# Fitting a nanobody to phosphoribosyl-AMP cyclohydrolase

An aspartate in a loop of bacterial phosphoribosyl-AMP cyclohydrolase, our target, pairs its negative charge with an arginine in the starting nanobody's CDR3. All structures and binding effects here are computed, with nothing measured in the laboratory.

Target: MAKSEKEKLPITRDTIVASLDFSKVADVHEGQTIGLVPAIVQDNTSGRVLMLAFMNAAALEKTIRSGRATFWTRSRKRLWTKGEESGNFMNVVRIEVDCDADTVLLLVEPQGDAKACHTGEESCFYRGFDLKP

Starting nanobody: QVQLQESGGGLVQAGGSLRLSCAASGTISSIPSMGWYRQAPGKEREFVATINKKGNVNYADSVKGRFTISRDNAKNTVYLQMNSLKPEDTAVYYCAVAVRVSPSSPQRKVYWGQGTQVTVSS

The predicted pose of the binder on its target:
């Protein structure tokens, strides 16, 4: 019982930052190495993967507090709430952590025009080709 | 089986500095993450800063540029240097360490200190 209980420790808003492994992805800003985790964004209704972005702990805390998906942008070295300029926010309904504790999954309800991609598409993942036997 | 010993809290004037320390002891093989949280009266406990074994850091926006986290891996000790303190920083500060549940497990159990009061007067 004790071994099983330890292996299934819950993730909560109080423990998620400490539970995540921020050591595998990083950014350098103002002489410090900032730990990041990838964040997969998935439409909670359709199940479609919408985008991939990165979070530091501050981005994750702001996401939890506001209910709106917020990321760390390595290109601009700052927090960025998806939709803050366009109105196409992503309301987060659930946060999951992967089995290695190094990636988060955000289950979201897109708002506004429901455009996840700056190109105007519903998802950033729309260019591709099929594999055939 | 982890014990945490915090020190360094107290009363300080706005603009002043304090340095918090927290030493972890007990049956510990690895502490991937150490950090600080705080809770002001009537508010939820909030993240302040964390540091991992590689020295990668994370700070809350409200303290960035004023607080510096560091750790001594040999002593299993985490420090928080708090400069330019503001009345809004008044809170109970909690040390937190994340310890692997087993050497090969990615899961971490979080241990909390008893907290130390920091009061910043205007």
């Amino acid at each position: 019982m004790a071994k099983s209980e330890k292996e299934k420790l819950p993730i909560t808003r109080d423990t998620i930052v400490a539970s995540l492994d921020f050591s595998k992805v990083a950014d350098v800003h103002e002489g410090q190495t900032i730990g990041l985790v990838p964040a997969i964004v998935q439409d909670n209704t359709s199940g479609r993967v919408l985008m991939l972005a990165f979070m530091n702990a501050a981005a994750l805390e702001k996401t939890i507090r506001s209910g709106r998906a917020t990321f760390w942008t390595r290109s601009r070295k700052r927090l960025w709430t998806k939709g803050e300029e366009s109105g196409n926010f992503m309301n987060v309904v659930r946060i999951e952590v992967d089995c290695d504790a190094d990636t988060v999954l955000l289950l979201v309800e897109p708002q506004g025009d429901a455009k996840a991609c700056h190109t105007g598409e519903e998802s950033c993942f729309y260019r591709g080709f099929d594999l055939k036997p | 089986q982890v014990q945490l010993q915090e020190s360094g809290g107290g009363l300080v004037q706005a603009g002043g500095s304090l340095r918090l320390s927290c030493a972890a002891s007990g049956t510990i093989s690895s502490i991937p993450s150490m950090g600080w949280y705080r809770q002001a009266p009537g508010k939820e406990r909030e993240f302040v800063a964390t540091i991992n074994k590689k020295g990668n850091v994370n700070y809350a926006d409200s303290v960035k540029g004023r607080f510096t986290i560091s750790r001594d891996n040999a002593k299993n000790t985490v420090y928080l240097q708090m400069n330019s303190l503001k009345p809004e920083d008044t809170a109970v500060y909690y040390c937190a360490v994340a310890v692997r549940v087993s050497p090969s497990s990615p899961q971490r159990k979080v241990y909390w200190g008893q907290g130390t009061q920091v009061t910043v007067s205007s």

Numbering is sequential along each chain, without an antibody scheme. Each design changes nanobody residues in the best design so far, called the reference.

## Design 1

Problem: G55 in CDR2 only grazes target T33. What does G55->T do?

Solution: Predicted affinity is essentially unchanged, and the reference stays. Threonine also just brushes T33, apparently adding little.

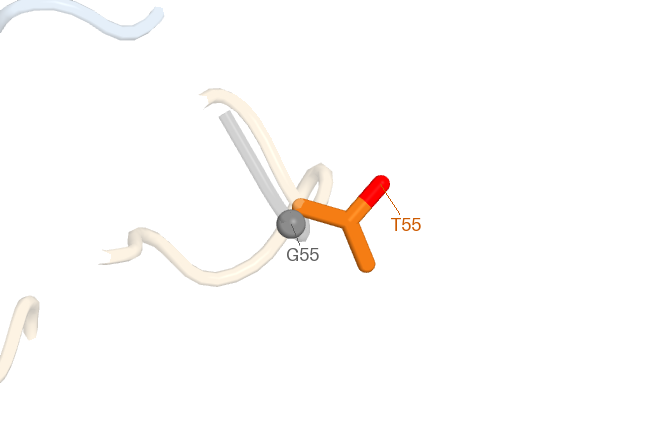
G55->T, with no target residue near enough to draw; close-ups show old side chains gray, new ones orange and target residues blue. Throughout, dashed lines are the polar contacts of just the one model drawn; the discussion ignores those that don't recur across predictions.

## Design 2

Problem: In CDR2, N56 rests on target T33, and V57 makes backbone hydrogen bonds with target T33 and G35. R108 forms the salt bridge to target D21. How does N56->D/V57->P/R108->T fare?

Solution: The predicted loss is large, with no reliable pose. Proline lacks a backbone NH and threonine a charge, so either could contribute.

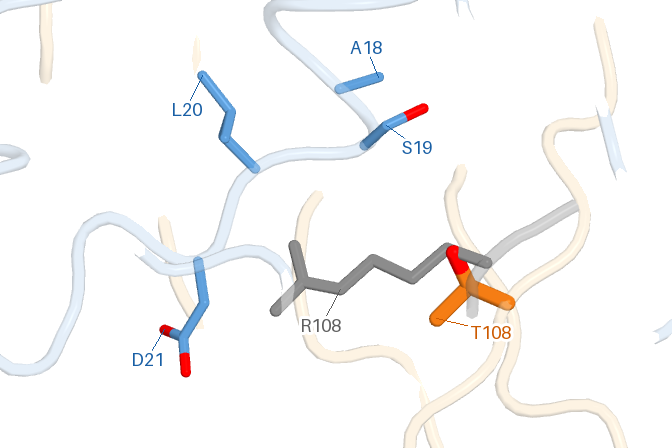
R108->T overlaid on the reference pose, beside target A18 to D21.

## Design 3

Problem: In CDR2, N52 grazes target F22 and S23, K54 meets S23, and N56 meets T33. What follows from N52->K/K54->F/N56->S?

Solution: Predicted affinity decreases sharply. The model cannot place the nanobody with confidence, leaving the cause unclear.

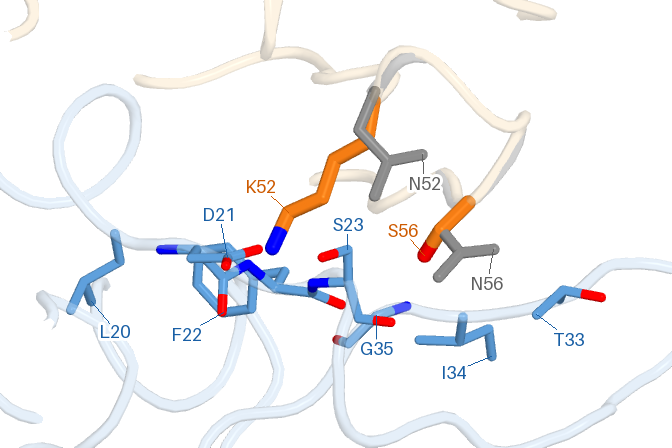
N56->S and N52->K overlaid on the reference pose, near target F22, S23 and T33.

## Design 4

Problem: N58 in CDR2 hydrogen-bonds to the backbone of target G35 and A57. Does N58->R suit this spot?

Solution: It is predicted to weaken binding greatly, and no dependable pose emerges. Arginine may be too long, or its charge poorly accommodated.

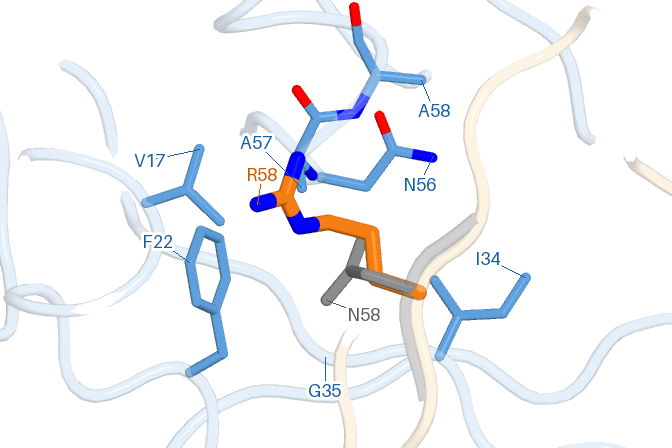
N58->R overlaid on the reference pose, near target F22, G35 and A57.

## Design 5

Problem: N58 also lies against target A57. What about N58->Q?

Solution: This is a predicted gain and becomes the reference. Glutamine keeps the A57 hydrogen bond and reaches target F22. That packing may outweigh the loss of several contacts, including its bond to G35.

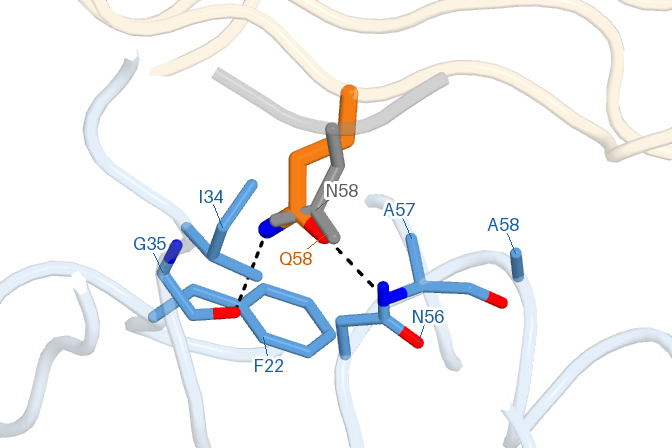
N58->Q among target F22, G35 and A57.

## Design 6

Problem: N52 skims target S23, G55 has no steady partner, and Q58 touches target F22 and A57. What does N52->T/G55->T/Q58->N bring?

Solution: Predicted affinity increases, and all three changes carry forward. T52 sits against F22 and S23, N58 regains its bond to target G35, and nanobody N56 bonds to F22's backbone. Threonine may take over the F22 packing from glutamine, but its contribution is not isolated.

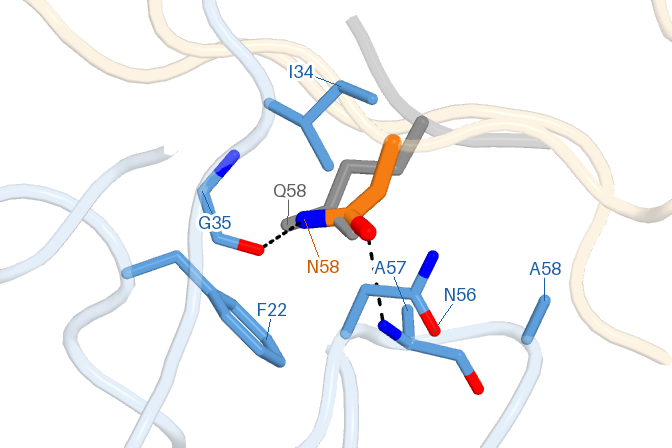
Q58->N beside target F22, G35 and A57.

## Design 7

Problem: S33 in CDR1 grazes target A18. In CDR2, T52 covers target F22 and S23, while Y59 skims target Q32 and A58. How does S33->K/T52->I/Y59->T compare?

Solution: A large predicted loss follows, without a trustworthy pose. Larger side chains at 33 and 52 might crowd the target.

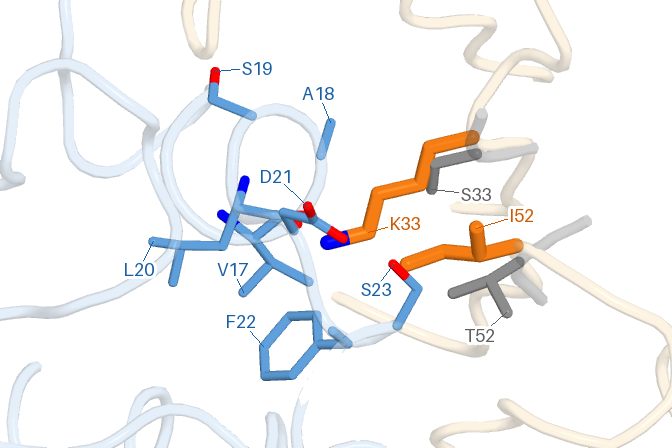
S33->K and T52->I overlaid on the reference pose, along target V17 to S23.

## Design 8

Problem: N56 bonds to target F22's backbone, N58 bonds to target G35 and A57, and P106 in CDR3 touches target D100. What happens with N56->H/N58->A/P106->N?

Solution: Predicted affinity falls steeply. H56 keeps the F22 bond and N106 adds one to D100, but alanine cannot make either of N58's bonds, a plausible cost.

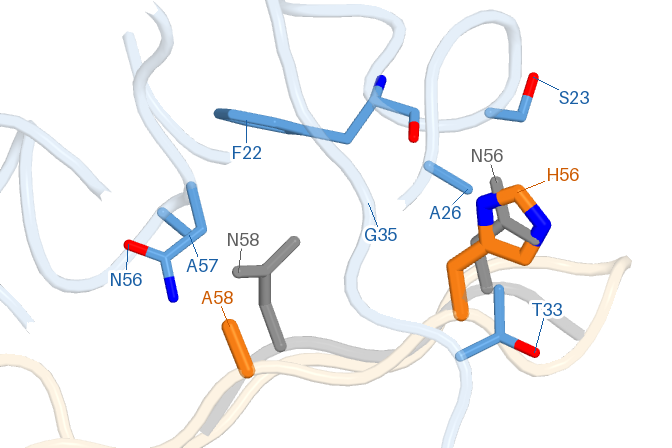
N56->H and N58->A near target F22, G35 and A57.

## Design 9

Problem: I28 in CDR1 and S105 in CDR3 have no steady partners. V57 touches target Q32 and pairs with the backbone of T33 and G35. What does I28->T/V57->L/S105->Q do?

Solution: It is predicted to strengthen binding and becomes the reference. L57 keeps valine's contacts, T28 and Q105 remain without partners, and framework R45 regains a salt bridge to target D14. The contacts do not reveal which change helps.

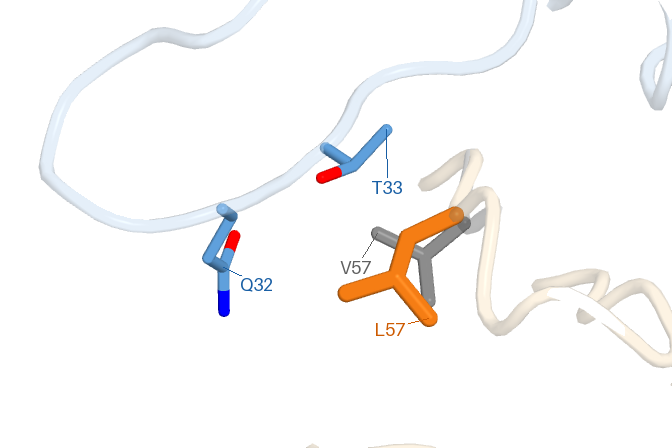
V57->L beside target Q32 and T33.

## Design 10

Problem: K54 brushes target S23, N56 now bonds to the backbone of target F22 and S23, and Y59 grazes target Q32. What comes of K54->S/N56->R/Y59->R?

Solution: The predicted loss is large. R59 bonds to Q32, but S54 loses contact and R56 gives up the F22 bond. Arginine may fit this loop less neatly than asparagine.

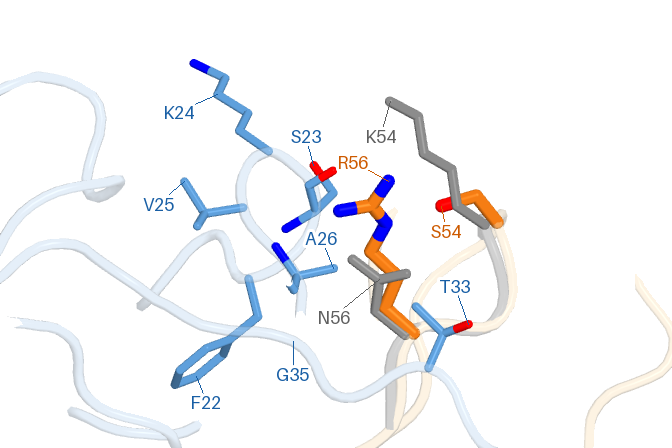
N56->R and K54->S near target F22, S23, A26 and T33.

## Design 11

Problem: T52 and N56 engage target F22 and S23, while R108 pairs with target D21. How does T52->W/N56->S/R108->H fare?

Solution: Binding is predicted to weaken greatly. Tryptophan spreads over target L20 to S23, but N56's hydrogen bonds and the salt bridge disappear. The extra packing apparently cannot compensate.

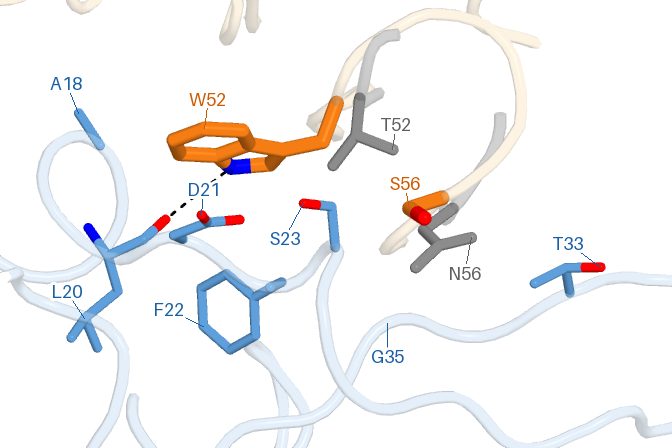
N56->S and T52->W near target L20 to S23.

## Design 12

Problem: P106 lies against target C99 and D100. Does P106->L matter?

Solution: Predicted affinity holds about level, so the reference stays. Leucine still meets D100, suggesting that proline's ring is dispensable.

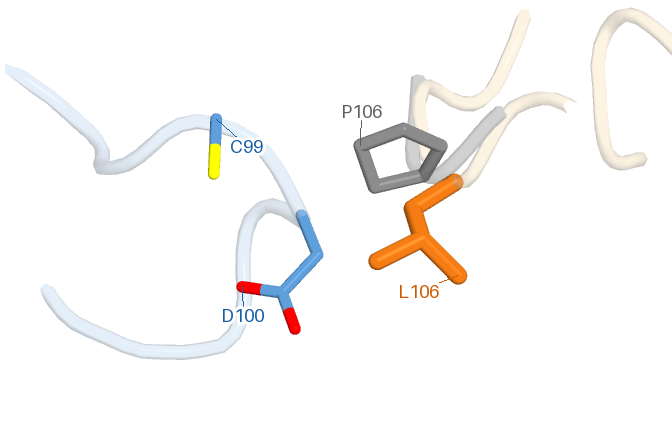
P106->L beside target C99 and D100.

## Design 13

Problem: T52 touches target F22 and S23, N56 bonds to their backbone, and R108 bridges to target D21. What does T52->S/N56->F/R108->L do?

Solution: Predicted affinity decreases. S52 loses F22, while F56 and L108 touch more residues but form neither the hydrogen bonds nor the salt bridge. Nonpolar bulk seems a poor substitute.

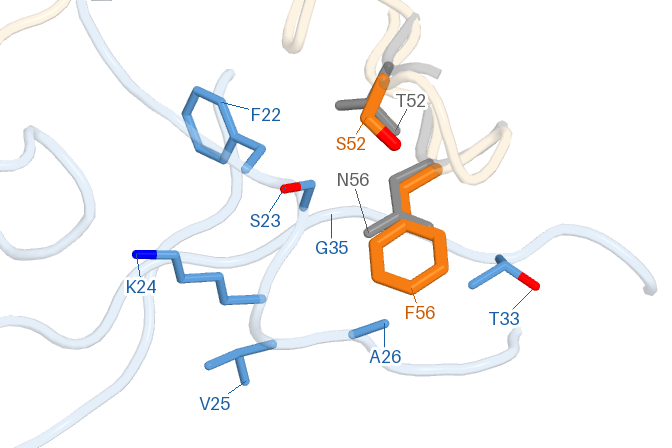
N56->F and T52->S near target F22, S23, A26 and T33.

## Design 14

Problem: N56 bonds to target F22 and S23. In CDR3, P106 meets target C99 and D100, and Q107 grazes target L9 and C99. What about N56->S/P106->A/Q107->S?

Solution: This is a predicted loss. The CDR3 contacts change little, but S56 only brushes its neighbors, probably being too short for asparagine's bonds.

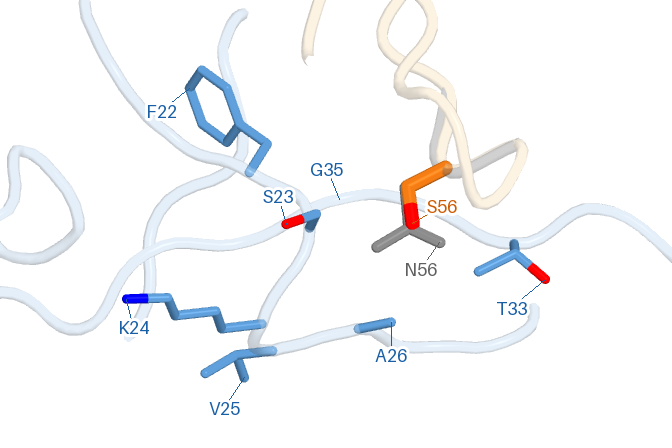
N56->S near target F22, S23 and G35.

## Design 15

Problem: T52 and N56 contact target F22 and S23, and L57 pairs with the backbone of target T33 and G35. How does T52->N/N56->F/L57->I compare?

Solution: It is predicted to weaken binding. N52 keeps the packing, but F56 makes no hydrogen bonds, I57 loses the G35 bond, and R108 loses its salt bridge. Any of these could contribute.

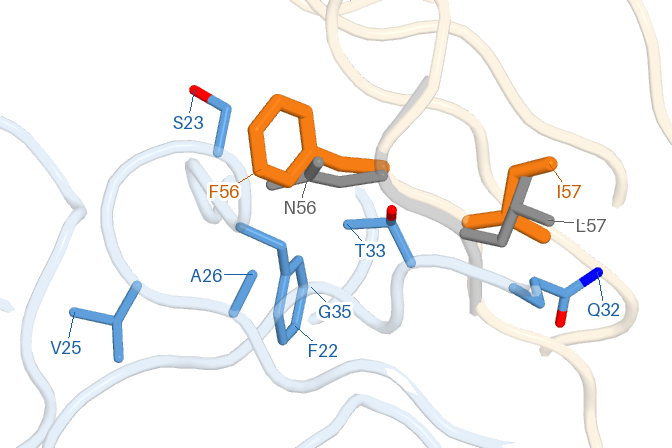
N56->F and L57->I near target F22, Q32, T33 and G35.

## Design 16

Problem: L57 rests on target Q32 while pairing with the T33 and G35 backbone. What does L57->D do?

Solution: Predicted affinity drops sharply. Aspartate keeps the T33 bond and reaches target I34, but the G35 bond and nanobody R45's bridge to target D14 vanish. A charge here may disturb the strand pairing.

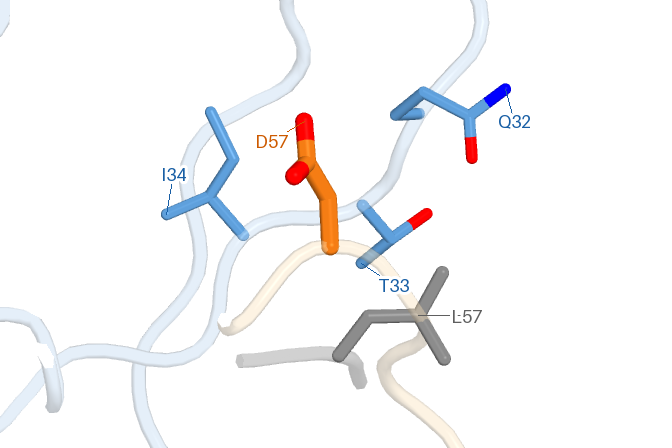
L57->D beside target Q32, T33 and I34.

## Design 17

Problem: L57 pairs with target T33 and G35. In CDR3, V101 grazes target L9 and R108 bridges to target D21. What follows from L57->I/V101->F/R108->Y?

Solution: The model gives a large predicted loss and no credible pose. Removing the charge or adding two aromatic rings might be responsible.

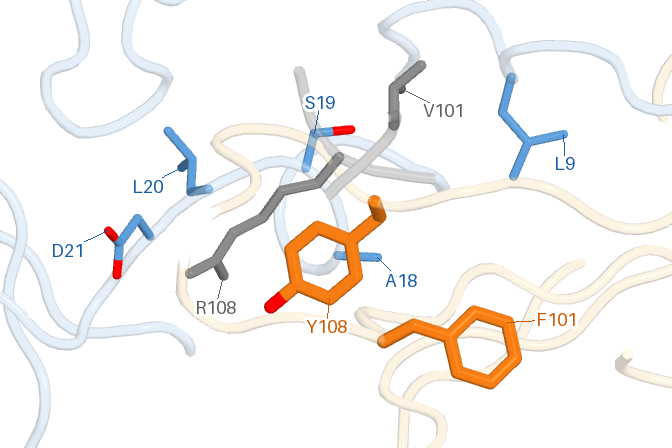
R108->Y and V101->F overlaid on the reference pose, near target L9 and D21.

## What the predictions favor

Design 9 is the best overall, carrying I28->T/N52->T/G55->T/V57->L/S105->Q. Its modelled interface is confident, and its predicted gain over the start is large.

Final nanobody: QVQLQESGGGLVQAGGSLRLSCAASGTTSSIPSMGWYRQAPGKEREFVATITKKTNLNYADSVKGRFTISRDNAKNTVYLQMNSLKPEDTAVYYCAVAVRVSPSQPQRKVYWGQGTQVTVSS

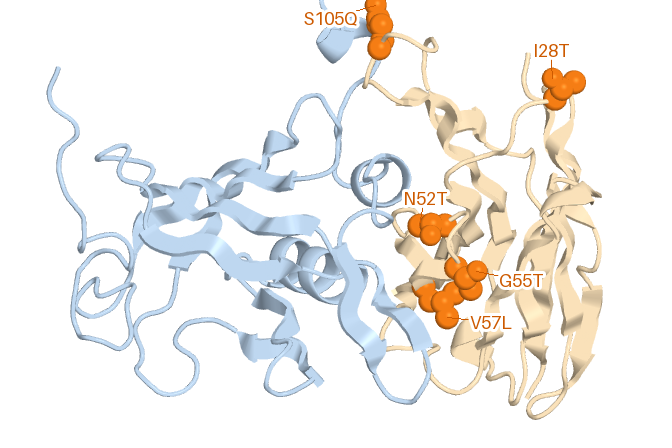
The final complex, with the target pale blue, the nanobody pale orange and changed side chains as orange spheres.

The nanobody's unchanged framework supplies a base: Y37, F47 and W112 cover target V17 and A18, while E44 and R45 pair with target R13 and D14.

In CDR2, the predictions favor compact threonine at 52 against target F22 and S23, and asparagine at 56 for their backbone. They favor a nonpolar residue such as leucine at 57, whose backbone pairs with target T33 and G35, and a neutral amide at 58 for target A57. In CDR3, they favor arginine at 108 opposite target D21. Positions 55 and 106 appear more tolerant.

The clearest things to avoid are aspartate at 57 and arginine at 58. Every design replacing N56 or R108 is also a predicted loss, though always alongside other changes, so the predictions caution against trading their polar bonds for extra packing.